# Fitting a minibinder to a PqqD family protein

How can a small binder cover a surface where oily side chains lie among amides and acids? Nonpolar groups benefit from leaving water, while polar groups need new partners when they do. A largely helical site on a PqqD family protein from Bacillota poses this problem to an 88-residue minibinder.

Target sequence: MYDFTKPKQKTLPVKLKNGKVIVLLPPNGYVLEAISEMQSSDETEAVKNIYSVFQQLLNQNKNGFKISRNDVFSYDVEEIQDFIANEYMDFVLSIQKDPN

Starting binder: SEDERRAEELLERVERAKEKIREAKKKAKDPKIKIKLYKLLLIATLIAIAVGSFFPSLSPEEKELVEKAMDQLEKDVDKTVKEVEESL

In silico complex, binder last:
């Protein structure tokens, strides 16, 4: 039930494979650095870049958790891409629909 | 506004690029080409995130960076789609 009496909340809760539950924050300017790095990187670093972006995205959490490289190694590339392109993107778009 | 028009145009370009990448992923069999497509899809998604999240608040230099990144993405997608077709 949507509740007009509550402040708008712009969070994305995620349960990781290791059992941790984190609450993701909206994206910030780090995204621009990620784009630049990926476009300047050699194609042989593509998998490494994908894992690096995922780890960095998860570290944008309000819980203060530090997500390590080991925490993300259990994910395959396709599920990472699906999460970022769909769930995270939907979260980003929901922020746009909430002016203020 | 001009920023809203630029952002909408960029998002449309991103969606077209994503469609090309997804179609190429269905055809691609060479692991090296598949890796390129994974990278391109992530870049496209990051551009969409930046545009959808904070494009109007970017500096003129940052807006130009995003638009140049979109230009480069389109070129890389077209090149990689051609590689997929030639590998079949």
């Amino acid at each position: 039930m949507y509740d007009f009496t509550k402040p708008k909340q712009k969070t994305l809760p995620v349960k990781l494979k290791n059992g941790k539950v984190i609450v993701l924050l909206p994206p910030n300017g780090y995204v621009l650095e990620a784009i630049s790095e990926m476009q300047s990187s050699d194609e042989t670093e593509a998998v490494k870049n994908i894992y690096s972006v995922f780890q960095q995205l998860l570290n944008q959490n309000k819980n203060g958790f530090k997500i390590s490289r080991n925490d993300v190694f259990s994910y395959d590339v396709e599920e990472i891409q699906d999460f970022i392109a769909n769930e995270y993107m939907d979260f980003v778009l929901s922020i746009q629909k909430d002016p203020n | 506004s001009e920023d809203e028009r630029r952002a909408e145009e960029l998002l449309e370009r991103v969606e077209r690029a994503k469609e090309k990448i997804r179609e190429a992923k269905k055809k691609a069999k060479d692991p090296k080409i598949k890796i390129k497509l994974y990278k391109l899809l992530l870049i496209a998604t990051l551009i969409a995130i930046a545009v959808g999240s904070f494009f109007p608040s970017l500096s003129p230099e940052e807006k130009e960076l995003v638009e140049k990144a979109m230009d480069q993405l389109e070129k890389d997608v077209d090149k990689t789609v051609k590689e997929v077709e030639e590998s079949l």

All structures here are computed, and each outcome reflects an assessment of the predicted interface rather than a measurement. The binder meets the target through its second helix, the following loop and part of its third helix. Each variant edits the parent, meaning the best binder so far, and is compared with it.

## 1. Isoleucine 47 to valine

Q: Binder Ile47, in helix 2, rests against target Ile35. If we shorten it to valine, do we lose predicted affinity?

A: No, predicted affinity is kept, and the parent stays. Valine still reaches target Ile35, which may be why it suffices, although a few contacts elsewhere drop away.

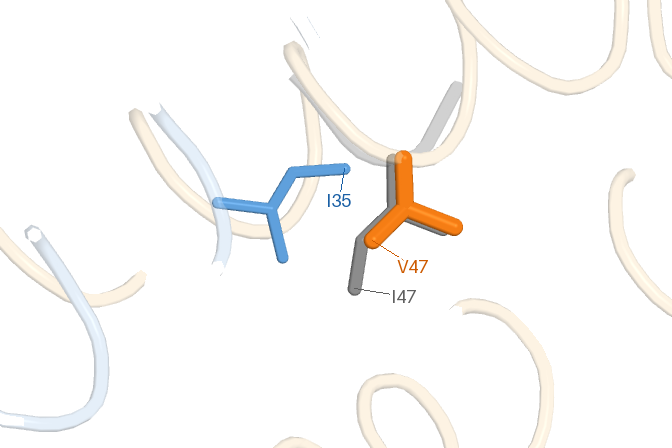
Isoleucine 47 to valine, with the old side chain in gray, the new one in orange and target Ile35 in blue. These views use one predicted model apiece and draw its polar contacts as dashes; a bond that most other predictions lack is treated as absent in the text.

## 2. Glutamate 62 to glutamine

Q: Binder Glu62, in helix 3, lies against target Leu32. Does glutamine give better predicted affinity than the parent has?

A: No, about equal, so glutamate remains. Glutamine touches the same leucine, suggesting that this contact does not depend on charge.

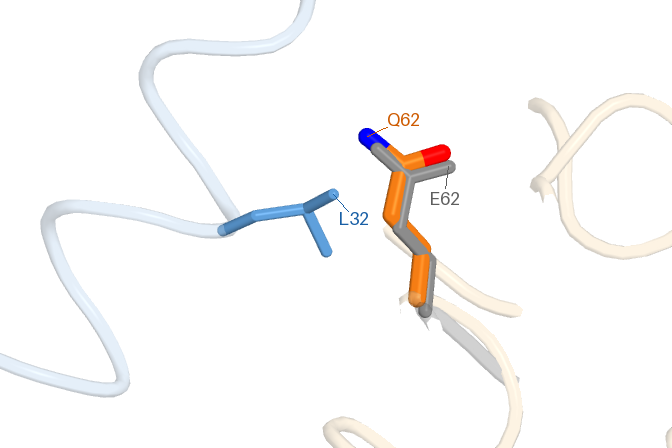
Glutamate 62 to glutamine beside target Leu32.

## 3. Lysine 36 to glutamate

Q: Binder Lys36, in helix 2, forms a salt bridge with target Glu43. Is a switch to glutamate a gain or a loss for predicted binding?

A: Seemingly neither, and the edit is set aside. Glu36 has no lasting contact with the target. The lost bridge is probably worth little, as is common where water competes for the charges.

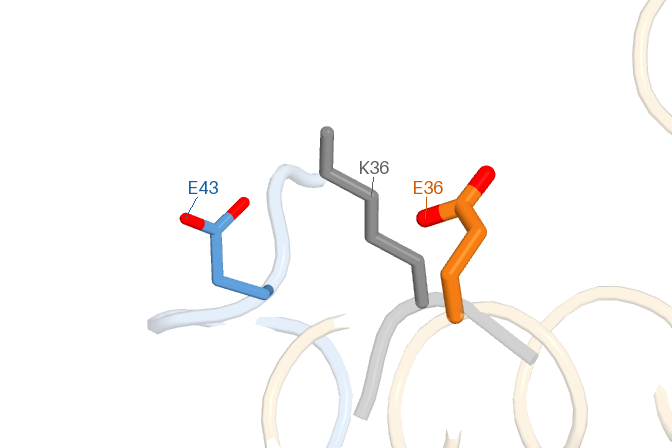
Lysine 36 to glutamate, shown with target Glu43.

## 4. Leucine 42 to lysine

Q: Binder Leu42, in helix 2, sits among target Met38, Ile50, Val53 and Ile84. If we make it lysine, do we lose predicted affinity?

A: Yes, predicted affinity falls steeply, and leucine stays. The variant cannot be placed reliably on the target, so its contacts are unknown. A likely cause is the cost of burying a charge among nonpolar side chains that cannot replace the water around it.

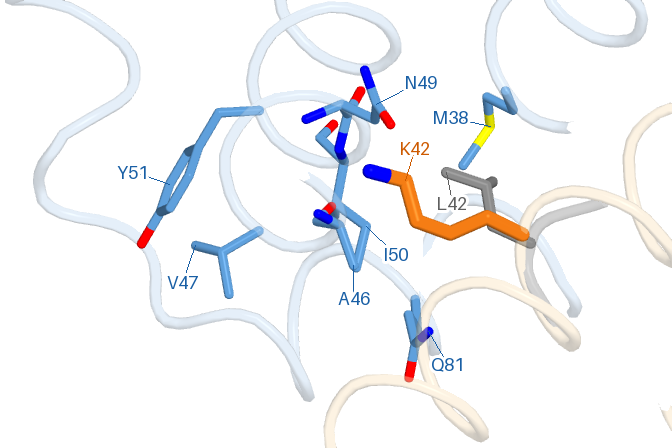
Leucine 42 to lysine, laid onto the parent's pose among target residues including Met38, Ala46, Ile50 and Gln81.

## 5. Leucine 58 to tyrosine

Q: Binder Leu58, in the loop, only grazes target Leu32. Does tyrosine improve on the parent's modelled affinity?

A: No, it comes out about equal and is not kept. Tyrosine settles against target Leu32, but backbone hydrogen bonds involving target Gln81 and Gln96 disappear, as does a contact with target Val31. The gain and losses may cancel.

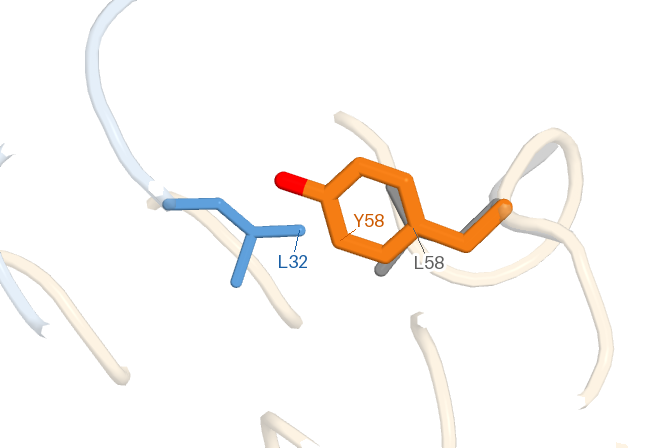
Leucine 58 to tyrosine near target Leu32.

## 6. Lysine 36 to alanine

Q: Binder Lys36 both touches target Glu43 and pairs with its charge. Would you expect trimming it to alanine to help or hurt binding?

A: The prediction is a wash, leaving the parent in place. Alanine still touches target Glu43, without a salt bridge. Since both removing and reversing the charge are tolerated, the pairing appears dispensable.

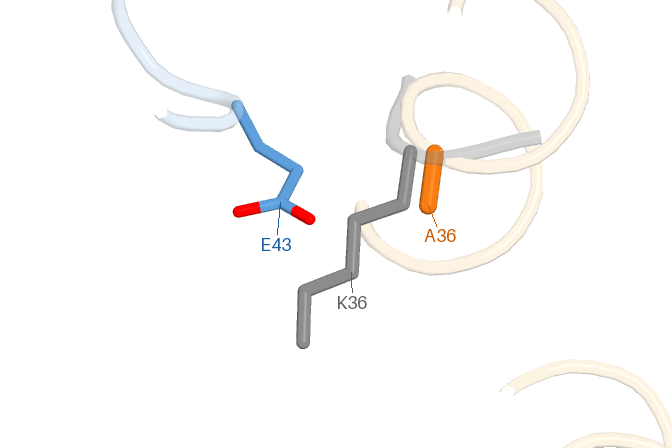
Lysine 36 to alanine beside target Glu43.

## 7. Alanine 69 to phenylalanine

Q: Binder Ala69, in helix 3, makes a backbone hydrogen bond to target Gln39. If we put phenylalanine here, do we lose predicted affinity?

A: No, we gain it, and this variant becomes the parent. Phe69 keeps the hydrogen bond and lies across target Leu32, Ile35, Ser36 and Gln39. The ring probably helps by covering helix surface that a methyl group cannot reach. Elsewhere, binder Lys39 gains a hydrogen bond to target Asn49, while a few packing contacts lapse.

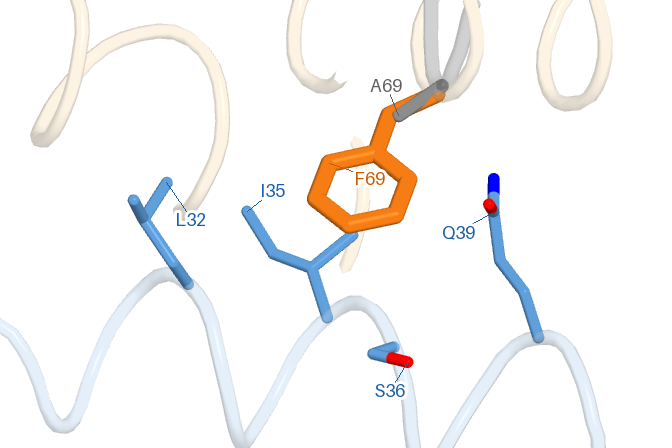
Alanine 69 to phenylalanine with target Leu32, Ile35, Ser36 and Gln39.

## 8. Alanine 50 to tyrosine

Q: Binder Ala50, in helix 2, makes only faint contact with target Val31 and Leu32. Does tyrosine give better computed affinity than the parent has?

A: No, far poorer, so alanine stays. Tyrosine presses against both residues, and target Leu32 gains contact with binder Leu65 while losing binder Phe54. The added ring seems to crowd an existing fit, so more contact need not mean a better interface.

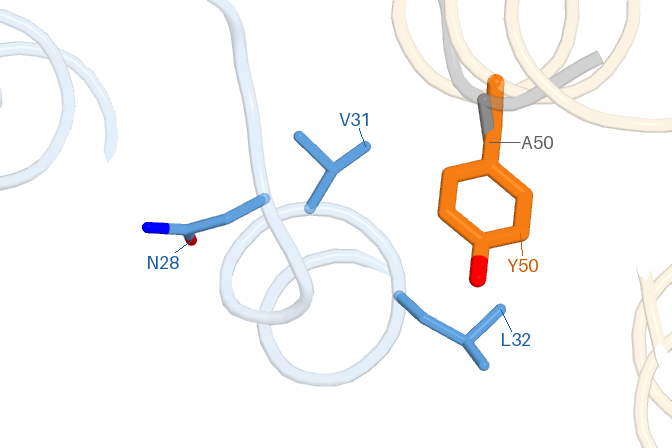
Alanine 50 to tyrosine with target Asn28, Val31 and Leu32.

## 9. Leucine 41 to methionine

Q: Binder Leu41, in helix 2, leans on target Gln81. In your view, is methionine a gain or a loss for predicted binding?

A: Seemingly neither, and the parent is unchanged. Methionine touches target Gln81 and Ala85, while other contacts shift in both directions. The flexible chain apparently rearranges the packing without improving it.

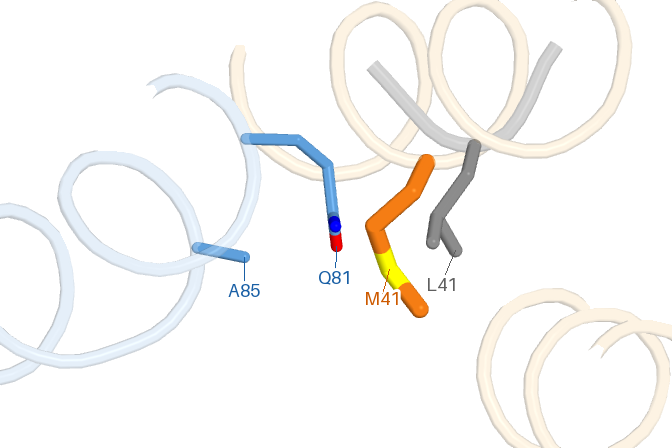
Leucine 41 to methionine beside target Gln81 and Ala85.

## 10. Phenylalanine 54 to histidine

Q: Binder Phe54, in the loop, covers target Pro27, Asn28 and Leu32. If we swap in histidine, do we lose modelled affinity?

A: Yes, modelled affinity falls, and phenylalanine is retained. Histidine merely brushes target Pro27, and new contacts elsewhere do not compensate. Its smaller, more polar ring is probably a poorer match for proline and leucine.

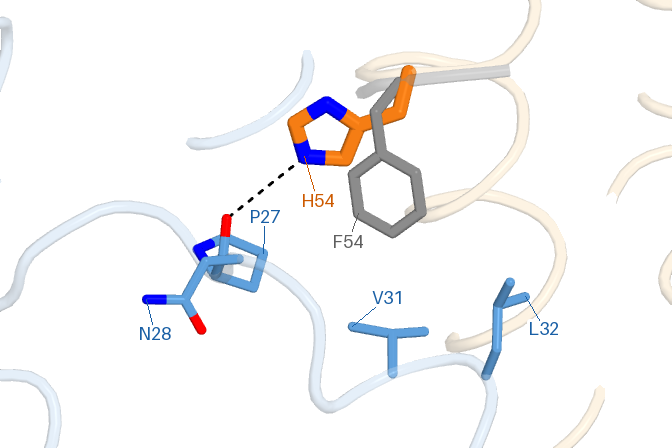
Phenylalanine 54 to histidine with target Pro27, Asn28, Val31 and Leu32.

## 11. Alanine 50 to tryptophan

Q: Binder Ala50 sits just within reach of target Val31 and Leu32. Does tryptophan raise predicted affinity above the parent's?

A: No, predicted affinity is much poorer, and the edit is dropped. Trp50 contacts target Gly29, Val31 and Leu32, but binder Phe54 again loses that leucine, and binder Ile49 loses target Met89. With tyrosine faring similarly, the likely lesson is that a large ring has too little room here.

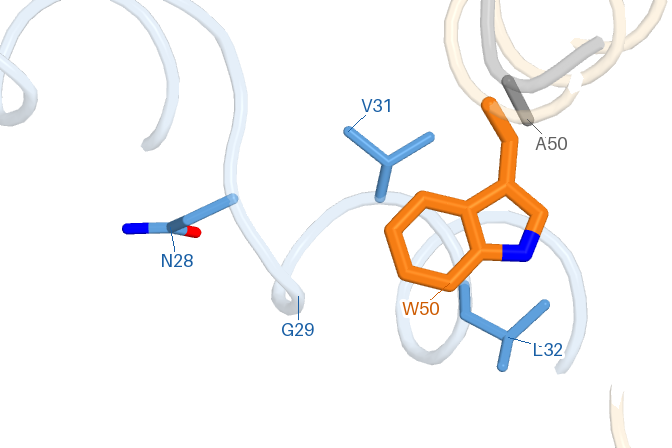
Alanine 50 to tryptophan with target Asn28, Gly29, Val31 and Leu32.

## 12. Glycine 52 to isoleucine

Q: Binder Gly52, near the end of helix 2, makes a backbone hydrogen bond to target Gln96. Would you call isoleucine a gain or a loss for predicted binding?

A: Seemingly a gain, and the edit joins Phe69 in the parent. Ile52 keeps the hydrogen bond and nestles against target Val92, Leu93 and Gln96, with no contacts lost elsewhere. It probably buries nonpolar surface that glycine leaves open, and replacing glycine may also steady the helix.

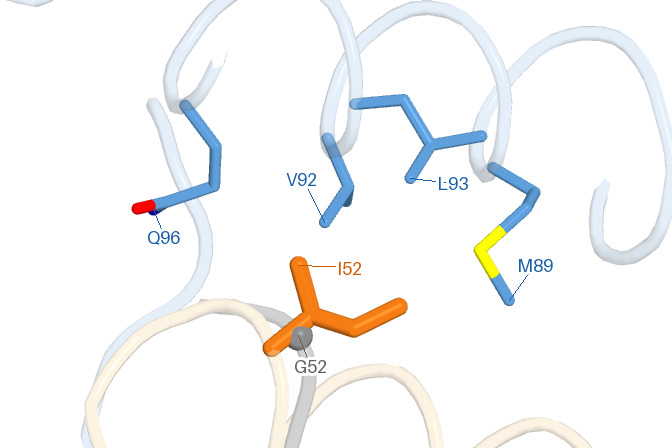
Glycine 52 to isoleucine with target Met89, Val92, Leu93 and Gln96.

## 13. Lysine 79 to histidine

Q: Binder Lys79, in helix 3, scarcely reaches target Glu43. If we change it to histidine, do we lose computed affinity?

A: No, it holds about level, and the parent stays. Histidine finds no consistent partner on the target, suggesting that this position is too peripheral to matter much.

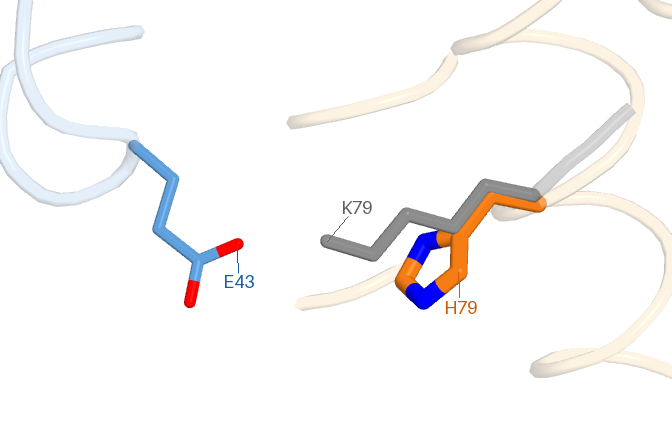
Lysine 79 to histidine, shown with target Glu43.

## 14. Leucine 41 to serine

Q: Binder Leu41 lies against target Gln81. Does a small, polar serine give better predicted affinity than the parent has?

A: No, about equal, so leucine remains. Serine forms a hydrogen bond to target Gln81, as does binder Lys25. Glutamine offers both a carbon chain and an amide, which may explain why leucine, methionine and serine all serve.

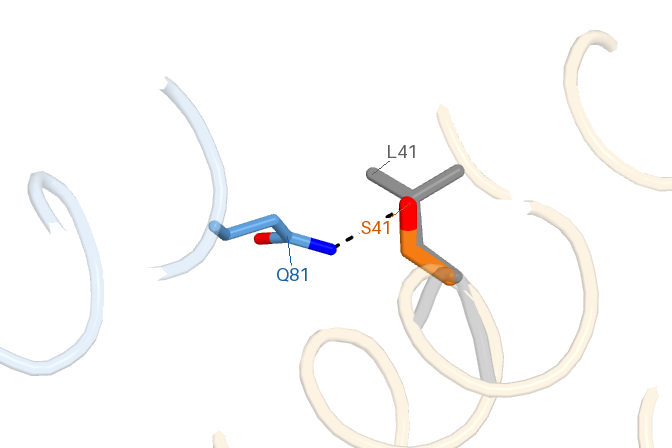
Leucine 41 to serine beside target Gln81.

## 15. Alanine 48 to arginine

Q: Binder Ala48, in helix 2, has only glancing contact with target Met89 in the parent. Is arginine a gain or a loss for modelled binding?

A: Seemingly a wash, and it is not carried forward. Arginine lies against target Met89, while binder Ile47 loses target Ile35 and binder Glu83 comes near the like-charged target Glu43. These changes may offset the added packing.

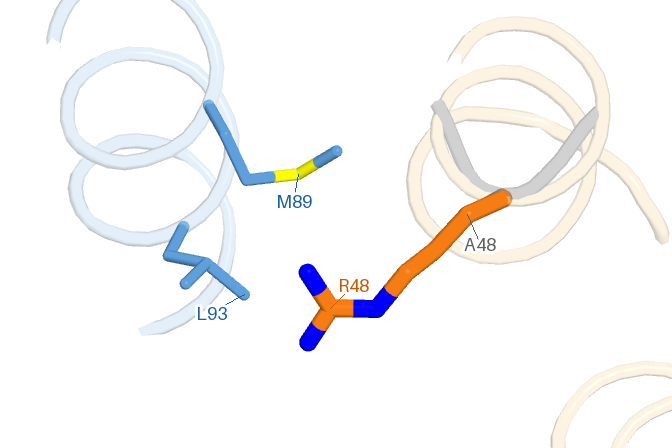
Alanine 48 to arginine with target Met89 and Leu93.

## 16. Lysine 39 to histidine

Q: Binder Lys39, in helix 2, touches target Met38 and Ala46, with hydrogen bonds to the Met38 backbone and to target Asn49. If we make it histidine, do we lose predicted affinity?

A: No, predicted affinity is kept, as is the parent. Histidine gives up the backbone bond, preserves the other contacts and adds target Ile50, while binder Thr45 gains a hydrogen bond to target Gln81. It looks like an even trade.

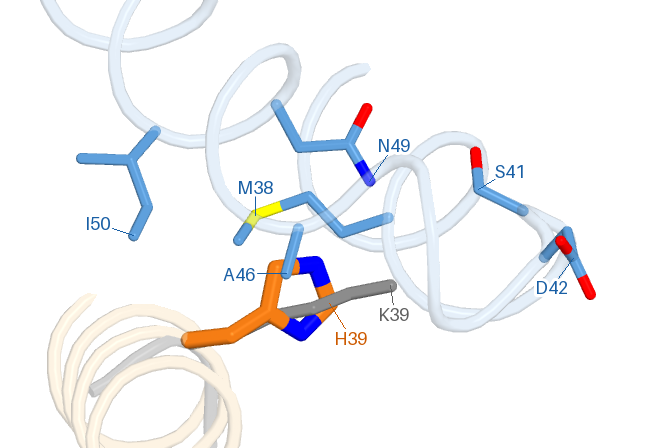
Lysine 39 to histidine among target residues including Met38, Ala46, Asn49 and Ile50.

## What this target wants from a binder

The best design combines alanine 69 to phenylalanine with glycine 52 to isoleucine. It ranks far above the start, and its interface is predicted with confidence.

Final binder: SEDERRAEELLERVERAKEKIREAKKKAKDPKIKIKLYKLLLIATLIAIAVISFFPSLSPEEKELVEKFMDQLEKDVDKTVKEVEESL

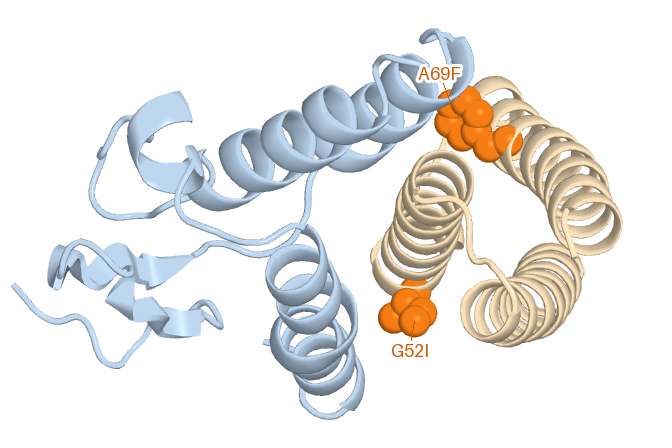
The whole final complex, with the target in pale blue, the binder in pale orange and the changed side chains, Ile52 and Phe69, as orange spheres.

The predictions favor a nonpolar face along binder helix 2. Leu42 sits among target Met38, Ile50, Val53 and Ile84, and binder Leu46 and Ile49 continue that face, though no variant tests them. Around this core, the favored binder has a branched hydrophobic residue at 52 against target Val92 and Leu93, an aromatic ring at 69 over target Leu32 and Ile35, and a nonpolar ring at 54 beside target Pro27.

Binder positions 36, 39, 41, 47, 48, 58, 62 and 79 accept the substitutions tried, with no clear predicted benefit. The predictions argue against a charge at 42, a smaller polar ring at 54 and bulky rings at 50, where they favor keeping a small alanine.